The target is an RNA-binding protein from the FCB group, or possibly one domain of it.

Target sequence: MRNSERKPEPEQINKILSKIVSSKALKKGIINVRIEDLWKKVMGENVGKYTQKVEYKNSTLYVYLSSSVLRSELSYGTDKIISLLNSEIGENTISKIIFT

Starting nanobody, numbered sequentially along the chain: QVQLQESGGGLVQPGGSLRLSCTASESISSFLFVGWYRQISGKERELVARIMIGSGITDYSDSVKGRFTITRDNTKNTVYLQMNSLKRGDTAVYYCNARGIIGRRAVNIWGQGTQVTVSS

Structure prediction before any mutation:
Amino acid sequence: MRNSERKPEPEQINKILSKIVSSKALKKGIINVRIEDLWKKVMGENVGKYTQKVEYKNSTLYVYLSSSVLRSELSYGTDKIISLLNSEIGENTISKIIFT
Amino acid sequence: QVQLQESGGGLVQPGGSLRLSCTASESISSFLFVGWYRQISGKERELVARIMIGSGITDYSDSVKGRFTITRDNTKNTVYLQMNSLKRGDTAVYYCNARGIIGRRAVNIWGQGTQVTVSS
């Protein structure tokens, strides 16, 4: 008779981490680890192809793009992008996006 | 070269509805935005609605909010504009527009337009 704990499935681990991330004390660290993946999830693969780096600091998201055309196109819609990103985080963590 | 084909325009009475379609000759998943602009006679072309293909984020002009709905079907390479509660002021040529980046170049493609006439 097997009496060992089952290894959690990847989806269960993500659910547990998501609950922990909603803690105010942990959210900065988790966002820095997952920020680029969150950006690509929200914005789609075509934007992700031109994203060099994403950094979070002081309520501001810094997005480094390899295309000046993409930077221009995204700059006009940042409020809705912020809202969608914060919805995925579960809190109003991001207040501003800077494209560089 | 990517081409956009609009359809669904026509004559309708005030309060009526129309559904515009815009079909691309290639996959729309390669674009950043697809949307609809209109040109009212004697005026500059203005944004009506657009959708960011990757995220589904939509943007509407104030004059159509609550009456028009933009949707996408990536499997058919088509974007739709459902226009409800049409007013005489909605009479215009409606143009599909696709904006994006292909390789390292900007792409900005327009359809030929479809006439919408709201007449009492």
């Amino acid at each position: 008779m097997r009496n060992s704990e089952r290894k959690p499935e990847p989806e269960q681990i993500n659910k547990i981490l998501s609950k922990i991330v909603s803690s105010k004390a942990l959210k900065k660290g988790i966002i820095n680890v997952r920020i680029e993946d969150l950006w690509k999830k929200v914005m789609g693969e075509n934007v992700g192809k031109y994203t060099q780096k994403v950094e979070y600091k002081n309520s501001t998201l810094y997005v480094y793009l390899s295309s000046s055309v993409l930077r221009s196109e995204l700059s006009y819609g940042t409020d809705k992008i912020i809202s969608l990103l914060n919805s995925e985080i579960g809190e109003n963590t991001i207040s501003k996006i800077i494209f560089t | 070269q990517v081409q956009l084909q609009e359809s669904g325009g026509g004559l309708v009475q005030p309060g009526g509805s129309l559904r515009l379609s815009c079909t691309a000759s290639e996959s729309i998943s390669s674009f950043l935005f697809v949307g609809w602009y209109r040109q009212i006679s004697g005026k500059e072309r203005e944004l009506v609605a657009r959708i960011m293909i990757g995220s589904g984020i939509t943007d509407y002009s104030d004059s159509v909010k609550g009456r028009f709905t933009i949707t996408r079907d990536n499997t058919k390479n088509t974007v739709y504009l459902q226009m409800n509660s049409l007013k005489r002021g909605d009479t215009a040529v409606y143009y599909c527009n696709a904006r994006g980046i292909i390789g390292r170049r900007a792409v900005n493609i327009w359809g030929q337009g479809t006439q919408v006439t709201v007449s009492s």

All structures and outcomes described here are computed predictions rather than experimental measurements.

## Trial 1: L32A/F33L

Introduced into the binder, L32A/F33L gives a lower predicted affinity. In the starting design, these CDR1 residues rest against a target helix, L32 on target L70 and F33 on target E73. The variant cannot be placed reliably on the target. Both mutations shrink a hydrophobic side chain, which may leave this surface poorly covered, but their effects cannot be separated. The starting design is kept.

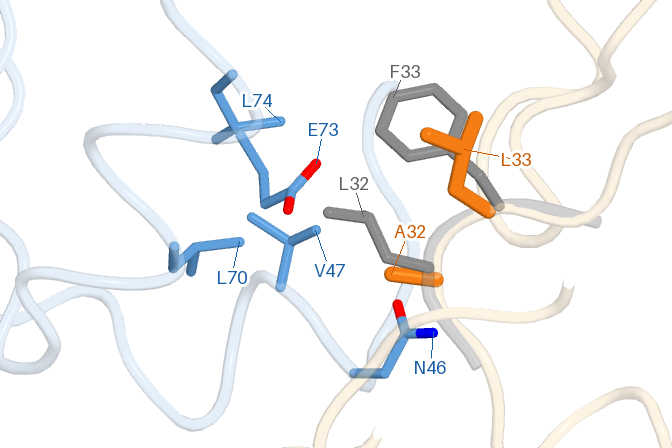
L32A/F33L laid onto the earlier design's pose near target N46, V47, L70, E73 and L74, with old side chains in gray, new ones in orange and target residues in blue. Only one of the repeated predictions is pictured each time, with dashes for its possible hydrogen bonds; only those that persist from model to model count as bonds in the text.

## Trial 2: S55L

Predicted binding of the S55L variant is impaired. Binder S55, in CDR2, lies against target M43. Leucine might seem a good partner for methionine, yet the model finds no convincing arrangement for the complex. The site may suit a small, polar side chain better than a bulky, hydrophobic one. Serine stays.

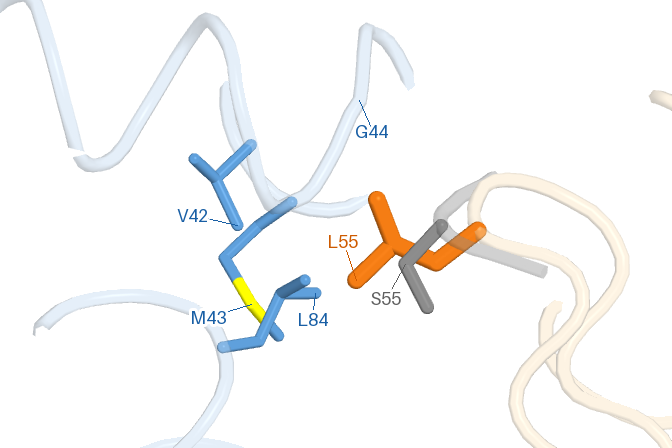
S55L with target V42, M43, G44 and L84.

## Trial 3: R99A/I101F

The R99A/I101F variant is expected to bind less avidly than the starting design. In CDR3, R99 forms a salt bridge with target E73, while I101 sits against a hydrophobic patch made of target Y50, V69 and L70. The variant has no well-defined binding mode. Either the lost charge or the rigid aromatic ring could be responsible, and neither mutation is kept.

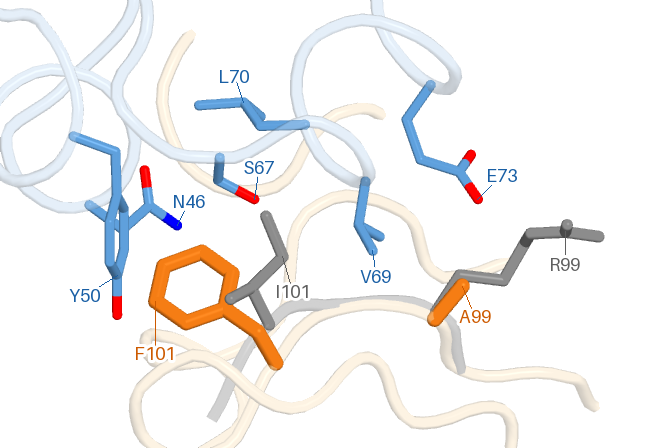
R99A/I101F laid onto the earlier design's pose, with target N46, Y50, S67, V69, L70 and E73.

## Trial 4: F33W

In this binder, F33W is a large improvement for predicted binding. Phenylalanine at this CDR1 position only rests against target E73, whereas tryptophan hydrogen-bonds to it and also packs against target Y76. The indole ring combines a broad aromatic face with an NH donor suited to a carboxylate, which probably accounts for much of the gain.

Other contacts shift too. Binder S29 and F31 lose their backbone hydrogen bonds with target N46, and S29 now bonds to target E45. Binder M52 no longer packs on target M43, while S55 settles against target V42 and pairs with it backbone to backbone. The F33W variant becomes the best design so far.

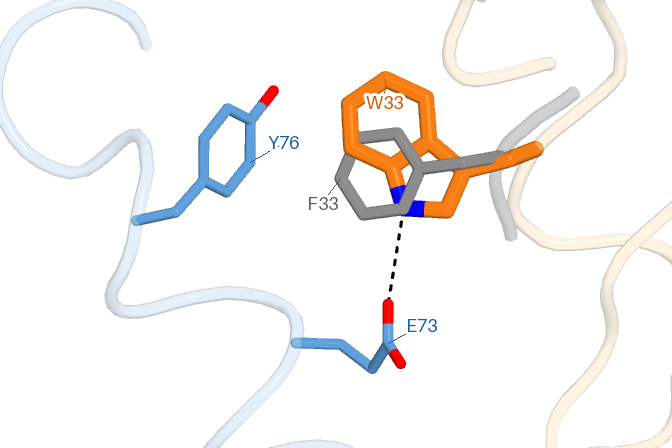
F33W with target E73 and Y76.

## Trial 5: F31Y/I102L

Introduced into the binder, F31Y/I102L leaves the predicted affinity about the same. Position 31 in CDR1 only grazes target N46, and position 102 in CDR3 only grazes target Y50, both before and after mutation. Binder I101 picks up packing against target V69, without evident benefit. These conservative changes at the rim appear to be tolerated, but they are not carried forward.

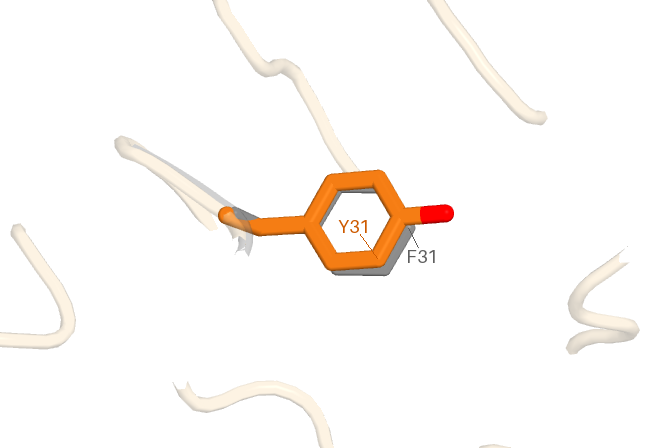
F31Y, with no target residue close enough to be drawn.

## Trial 6: I101V

Predicted binding of the I101V variant is severely impaired. In the best design so far, binder I101 makes a backbone hydrogen bond with target N46 and packs against target Y50 and L70. Valine, shorter by a methyl group, keeps the hydrogen bond and the L70 contact but no longer packs on Y50. Binder S55 also loses its packing against target V42. With the present CDR3 neighbors, valine seems unable to fill the patch, so isoleucine is retained.

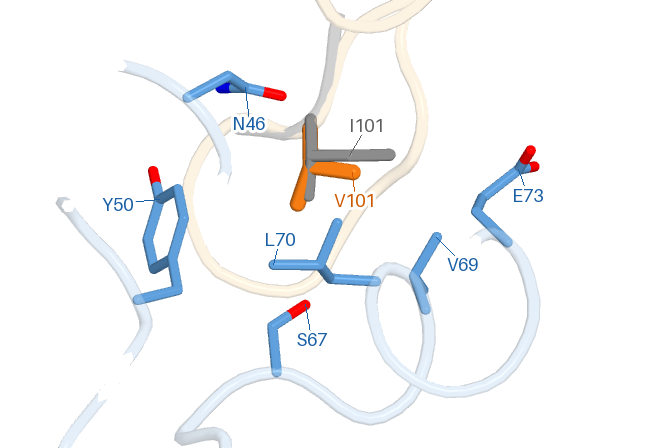
I101V with target N46, Y50, S67, V69, L70 and E73.

## Trial 7: A106G

The A106G variant is predicted to bind less avidly than the best design so far. Binder A106, in CDR3, lightly touches target V69 and E73, and glycine only brushes V69. Binder R99 loses its packing against E73, and I101 loses its backbone hydrogen bond with target N46. New interactions, a backbone hydrogen bond between binder S30 and N46 and a salt bridge between binder R50 and E73, do not compensate. Glycine may loosen the loop, and it is not adopted.

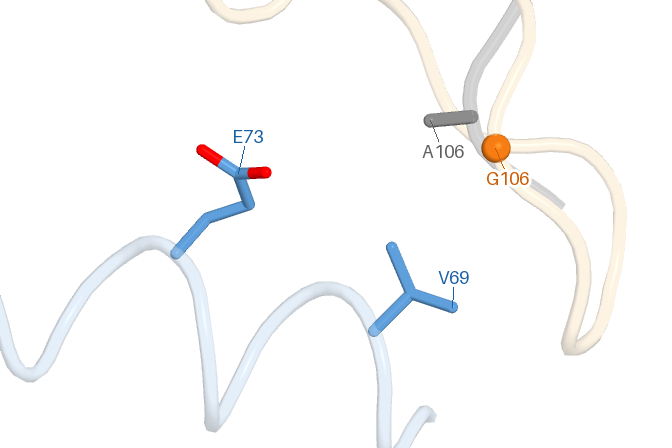
A106G with target V69 and E73.

## Trial 8: R99G/I102G

In this binder, R99G/I102G is a major setback for predicted binding. R99 both packs against target E73 and pairs with its charge, while I102 just reaches target Y50. With glycine at these positions, the model cannot settle on a complex. Losing the salt bridge and making CDR3 more flexible could each contribute. The variant is discarded.

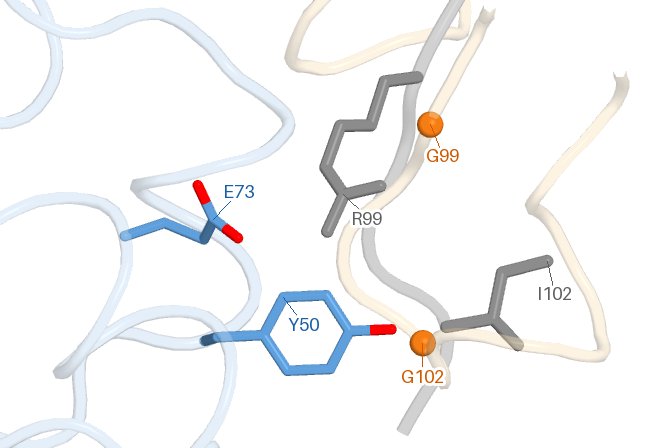
R99G/I102G with target Y50 and E73.

## Trial 9: S29K/T58D/I102V/G103L

Introduced into the binder, S29K/T58D/I102V/G103L lowers the predicted affinity. In CDR1, lysine gives up the hydrogen bond from S29 to target E45 and only skims E45 and N46. In CDR2, D58 keeps the backbone hydrogen bond that threonine makes with target K80, but forms no salt bridge. Complementary charges alone thus do not ensure pairing.

In CDR3, position 102 remains marginal, and L103 keeps glycine's backbone hydrogen bond with target Y50 but loses that with target S67. Binder I101 gains packing on target V69, and R104 bonds to the backbone of target S66. The decline cannot be assigned to any one mutation, and none is kept.

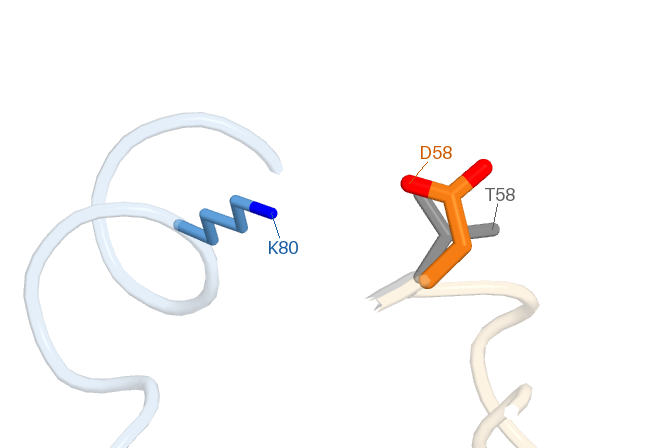
T58D with target K80.

## Trial 10: G100A/G103S

Predicted binding of the G100A/G103S variant is improved. Like the glycines they replace, binder A100 only grazes target N46, and S103 makes backbone hydrogen bonds with target Y50 and S67. The contacts therefore do not explain the gain. Small side chains may steady CDR3 without crowding it, although either mutation could be doing the work. Both join F33W in the best design so far.

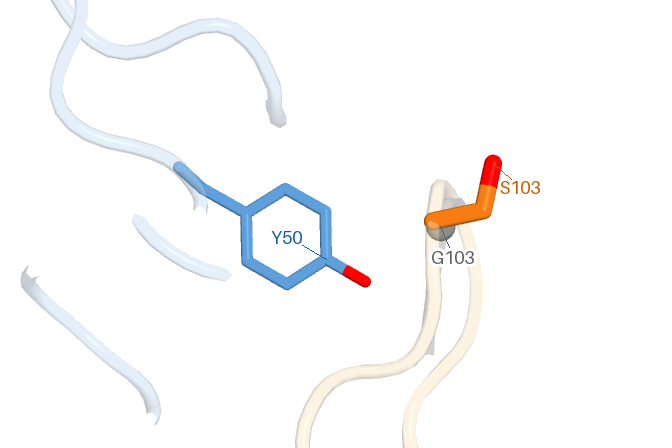
G103S with target Y50.

## Trial 11: G54N

The G54N variant is expected to bind less avidly than the best design so far. Binder G54, in CDR2, lies lightly against target V42, M43 and G44, where a helix gives way to a loop. Asparagine packs against G44, but the closer contact brings no benefit. Glycine may allow a backbone shape or close approach that a side chain hinders, and it is retained.

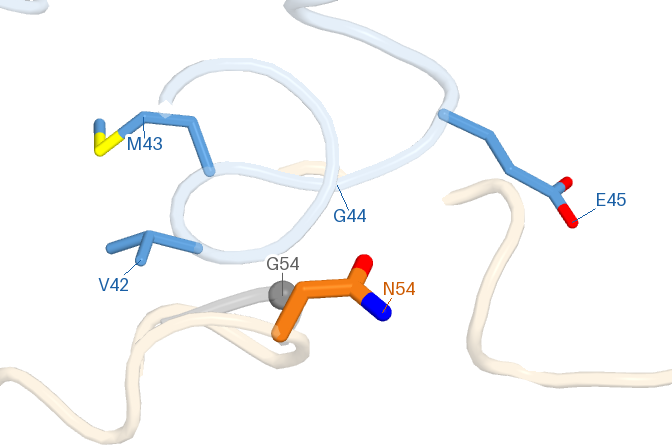
G54N with target V42, M43, G44 and E45.

## Trial 12: F31L/L32R/S55A/R104Y

In this binder, F31L/L32R/S55A/R104Y is a large setback for predicted binding. Binder F31 and R104 are peripheral, the former near target N46 and the latter near target S67 and V69. Binder L32, however, packs against target N46 and E73, and S55 packs and hydrogen-bonds with target V42. No reliable complex emerges for the variant. Forcing a long, charged arginine into the leucine's place is a plausible cause, but it is not tested alone. All four mutations are dropped.

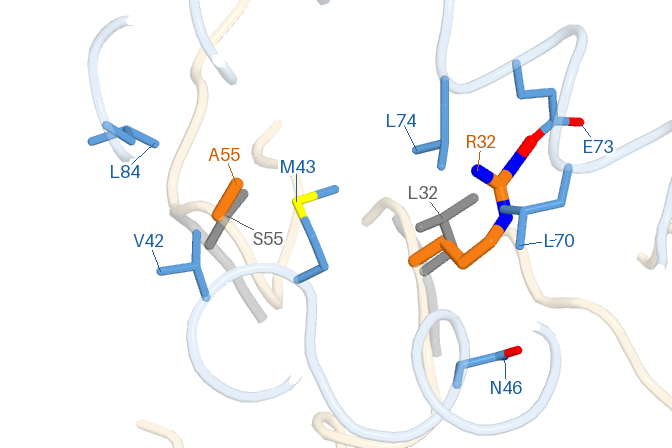
L32R and S55A with target V42, M43, N46, L70, E73, L74 and L84.

## Trial 13: S29D

Introduced into the binder, S29D roughly conserves the predicted affinity. The serine's hydrogen bond to target E45 is replaced by a close approach of like charges, and binder S55 loses its packing on target V42. The absence of a clear penalty suggests that this CDR1 position contributes little, perhaps because solvent screens the charges. S29 stays.

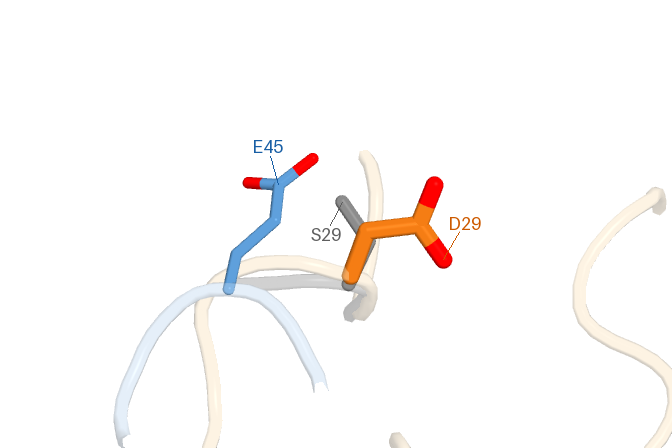
S29D with target E45.

## Trial 14: S29G/F31I/S55N/S103P

Predicted binding of the S29G/F31I/S55N/S103P variant is impaired. In CDR1, G29 loses the hydrogen bond to target E45, while I31 gains a backbone hydrogen bond with target N46. In CDR2, N55 packs against target M43 and L84 instead of V42 and gives up the backbone pairing with V42. Binder D59 gains a hydrogen bond to target Y76.

In CDR3, proline restricts the backbone and has no amide hydrogen to donate. Position 103 loses its hydrogen bonds with target Y50 and S67, and binder I101 loses its own with N46. The disrupted backbone bonding may explain the decline, though no mutation is isolated. The variant is set aside.

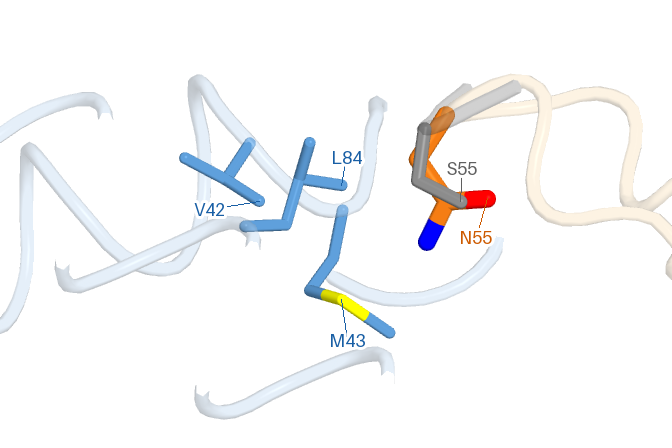
S55N with target V42, M43 and L84.

## Trial 15: D59N/R99S/I101V/A106M

The D59N/R99S/I101V/A106M variant is predicted to bind more avidly than the best design so far. Position 59 in CDR2 stays at the fringe of target K80. In CDR3, S99 has no lasting contact with the target, but binder R50, from CDR2, takes over the salt bridge with target E73. M106 packs against target V69 and E73, where alanine only brushes V69. V101 lacks isoleucine's packing on E73, yet keeps the backbone hydrogen bond with target N46 and packs on both target Y50 and L70.

Valine thus reaches Y50 here, unlike in trial 6, and R99 proves replaceable. The long, flexible methionine may cover surface vacated by the larger residues at 99 and 101, but the gain can only be credited to the set. All four mutations are carried forward.

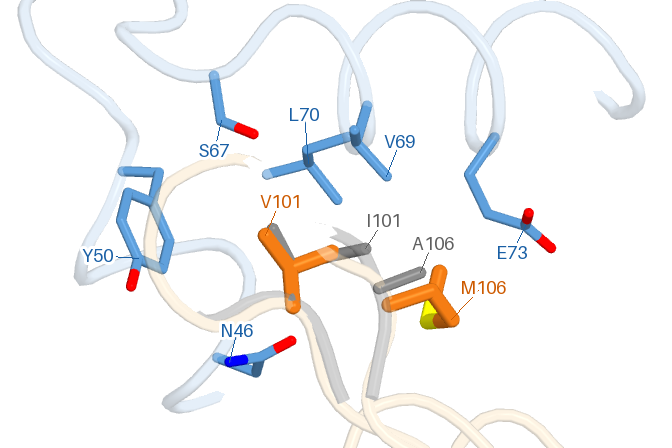
I101V and A106M with target N46, Y50, S67, V69, L70 and E73.

## Trial 16: W33N

In this binder, W33N is a setback for predicted binding. Binder W33 both packs against target E73 and hydrogen-bonds to it, whereas asparagine hardly reaches it. A new hydrogen bond from binder N59 to target K80 does not make up the loss. Asparagine is also a donor, so the result suggests that the size and reach of the indole matter. Tryptophan is kept.

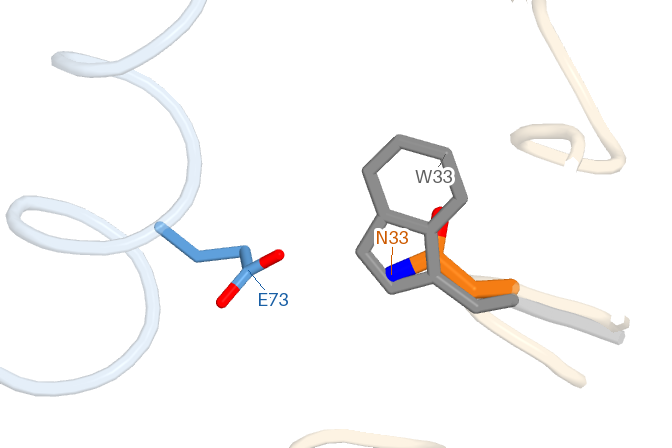
W33N with target E73.

## Trial 17: N59D/A100G/V101I/M106V

Introduced into the binder, N59D/A100G/V101I/M106V sharply lowers the predicted affinity. D59 loses the light contact with target K80, and position 100 still only grazes target N46. I101 keeps valine's contacts and adds a backbone hydrogen bond with target Y50 and packing on target V69. V106, like methionine, rests against target V69 and E73.

These contacts do not explain so large a drop. Restoring glycine at 100 or shortening the side chain at 106 might unsettle CDR3, but neither is tested alone. The variant is not adopted.

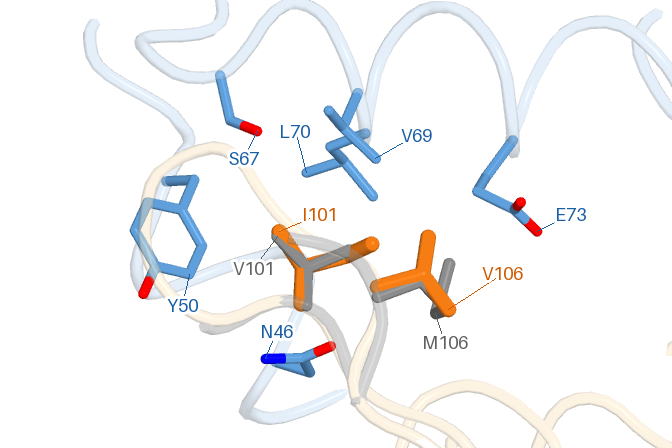
V101I and M106V with target N46, Y50, S67, V69, L70 and E73.

## The resulting design

The best design overall comes from trial 15 and carries F33W/D59N/R99S/G100A/I101V/G103S/A106M. Its interface is modelled with confidence, and its predicted binding is far better than that of the starting nanobody.

Final sequence: QVQLQESGGGLVQPGGSLRLSCTASESISSFLWVGWYRQISGKERELVARIMIGSGITNYSDSVKGRFTITRDNTKNTVYLQMNSLKRGDTAVYYCNASAVISRRMVNIWGQGTQVTVSS

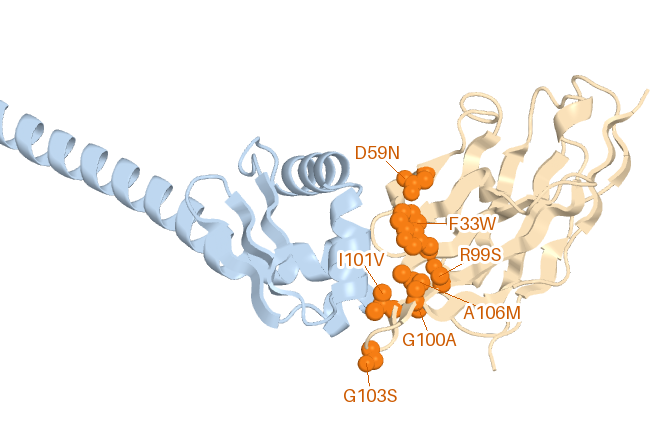
The whole final complex, with the target in pale blue, the binder in pale orange and side chains that differ from the start as orange spheres.

The predictions favor a binder that surrounds target E73 with both packing and polar partners. Tryptophan at binder position 33 is the clearest preference, outperforming both phenylalanine and asparagine. An arginine supplies the salt bridge, from position 99 or, in the final design, position 50.

The neighboring target surface of Y50, V69 and L70 is best served by aliphatic side chains: leucine at binder position 32, methionine at 106, and isoleucine or valine at 101, with valine favored only alongside the other changes in the final design. Small residues at 100 and 103, alanine and serine, are favored as a pair and preserve the CDR3 backbone bonds with target N46, Y50 and S67.

In CDR2, the predictions favor glycine at 54 and serine at 55, close against target V42 to G44. Binder I57, never varied, covers target K80, I81 and L84, while position 58 bonds to K80 through the backbone. Binder positions 29, 31 and 102 appear more permissive.

The predictions argue against larger side chains at 54 and 55, a smaller one at 33, and glycine at 106. Less certainly, because the evidence comes from combined mutations, they also disfavor alanine or arginine at 32, further glycines in CDR3, and proline or leucine at 103.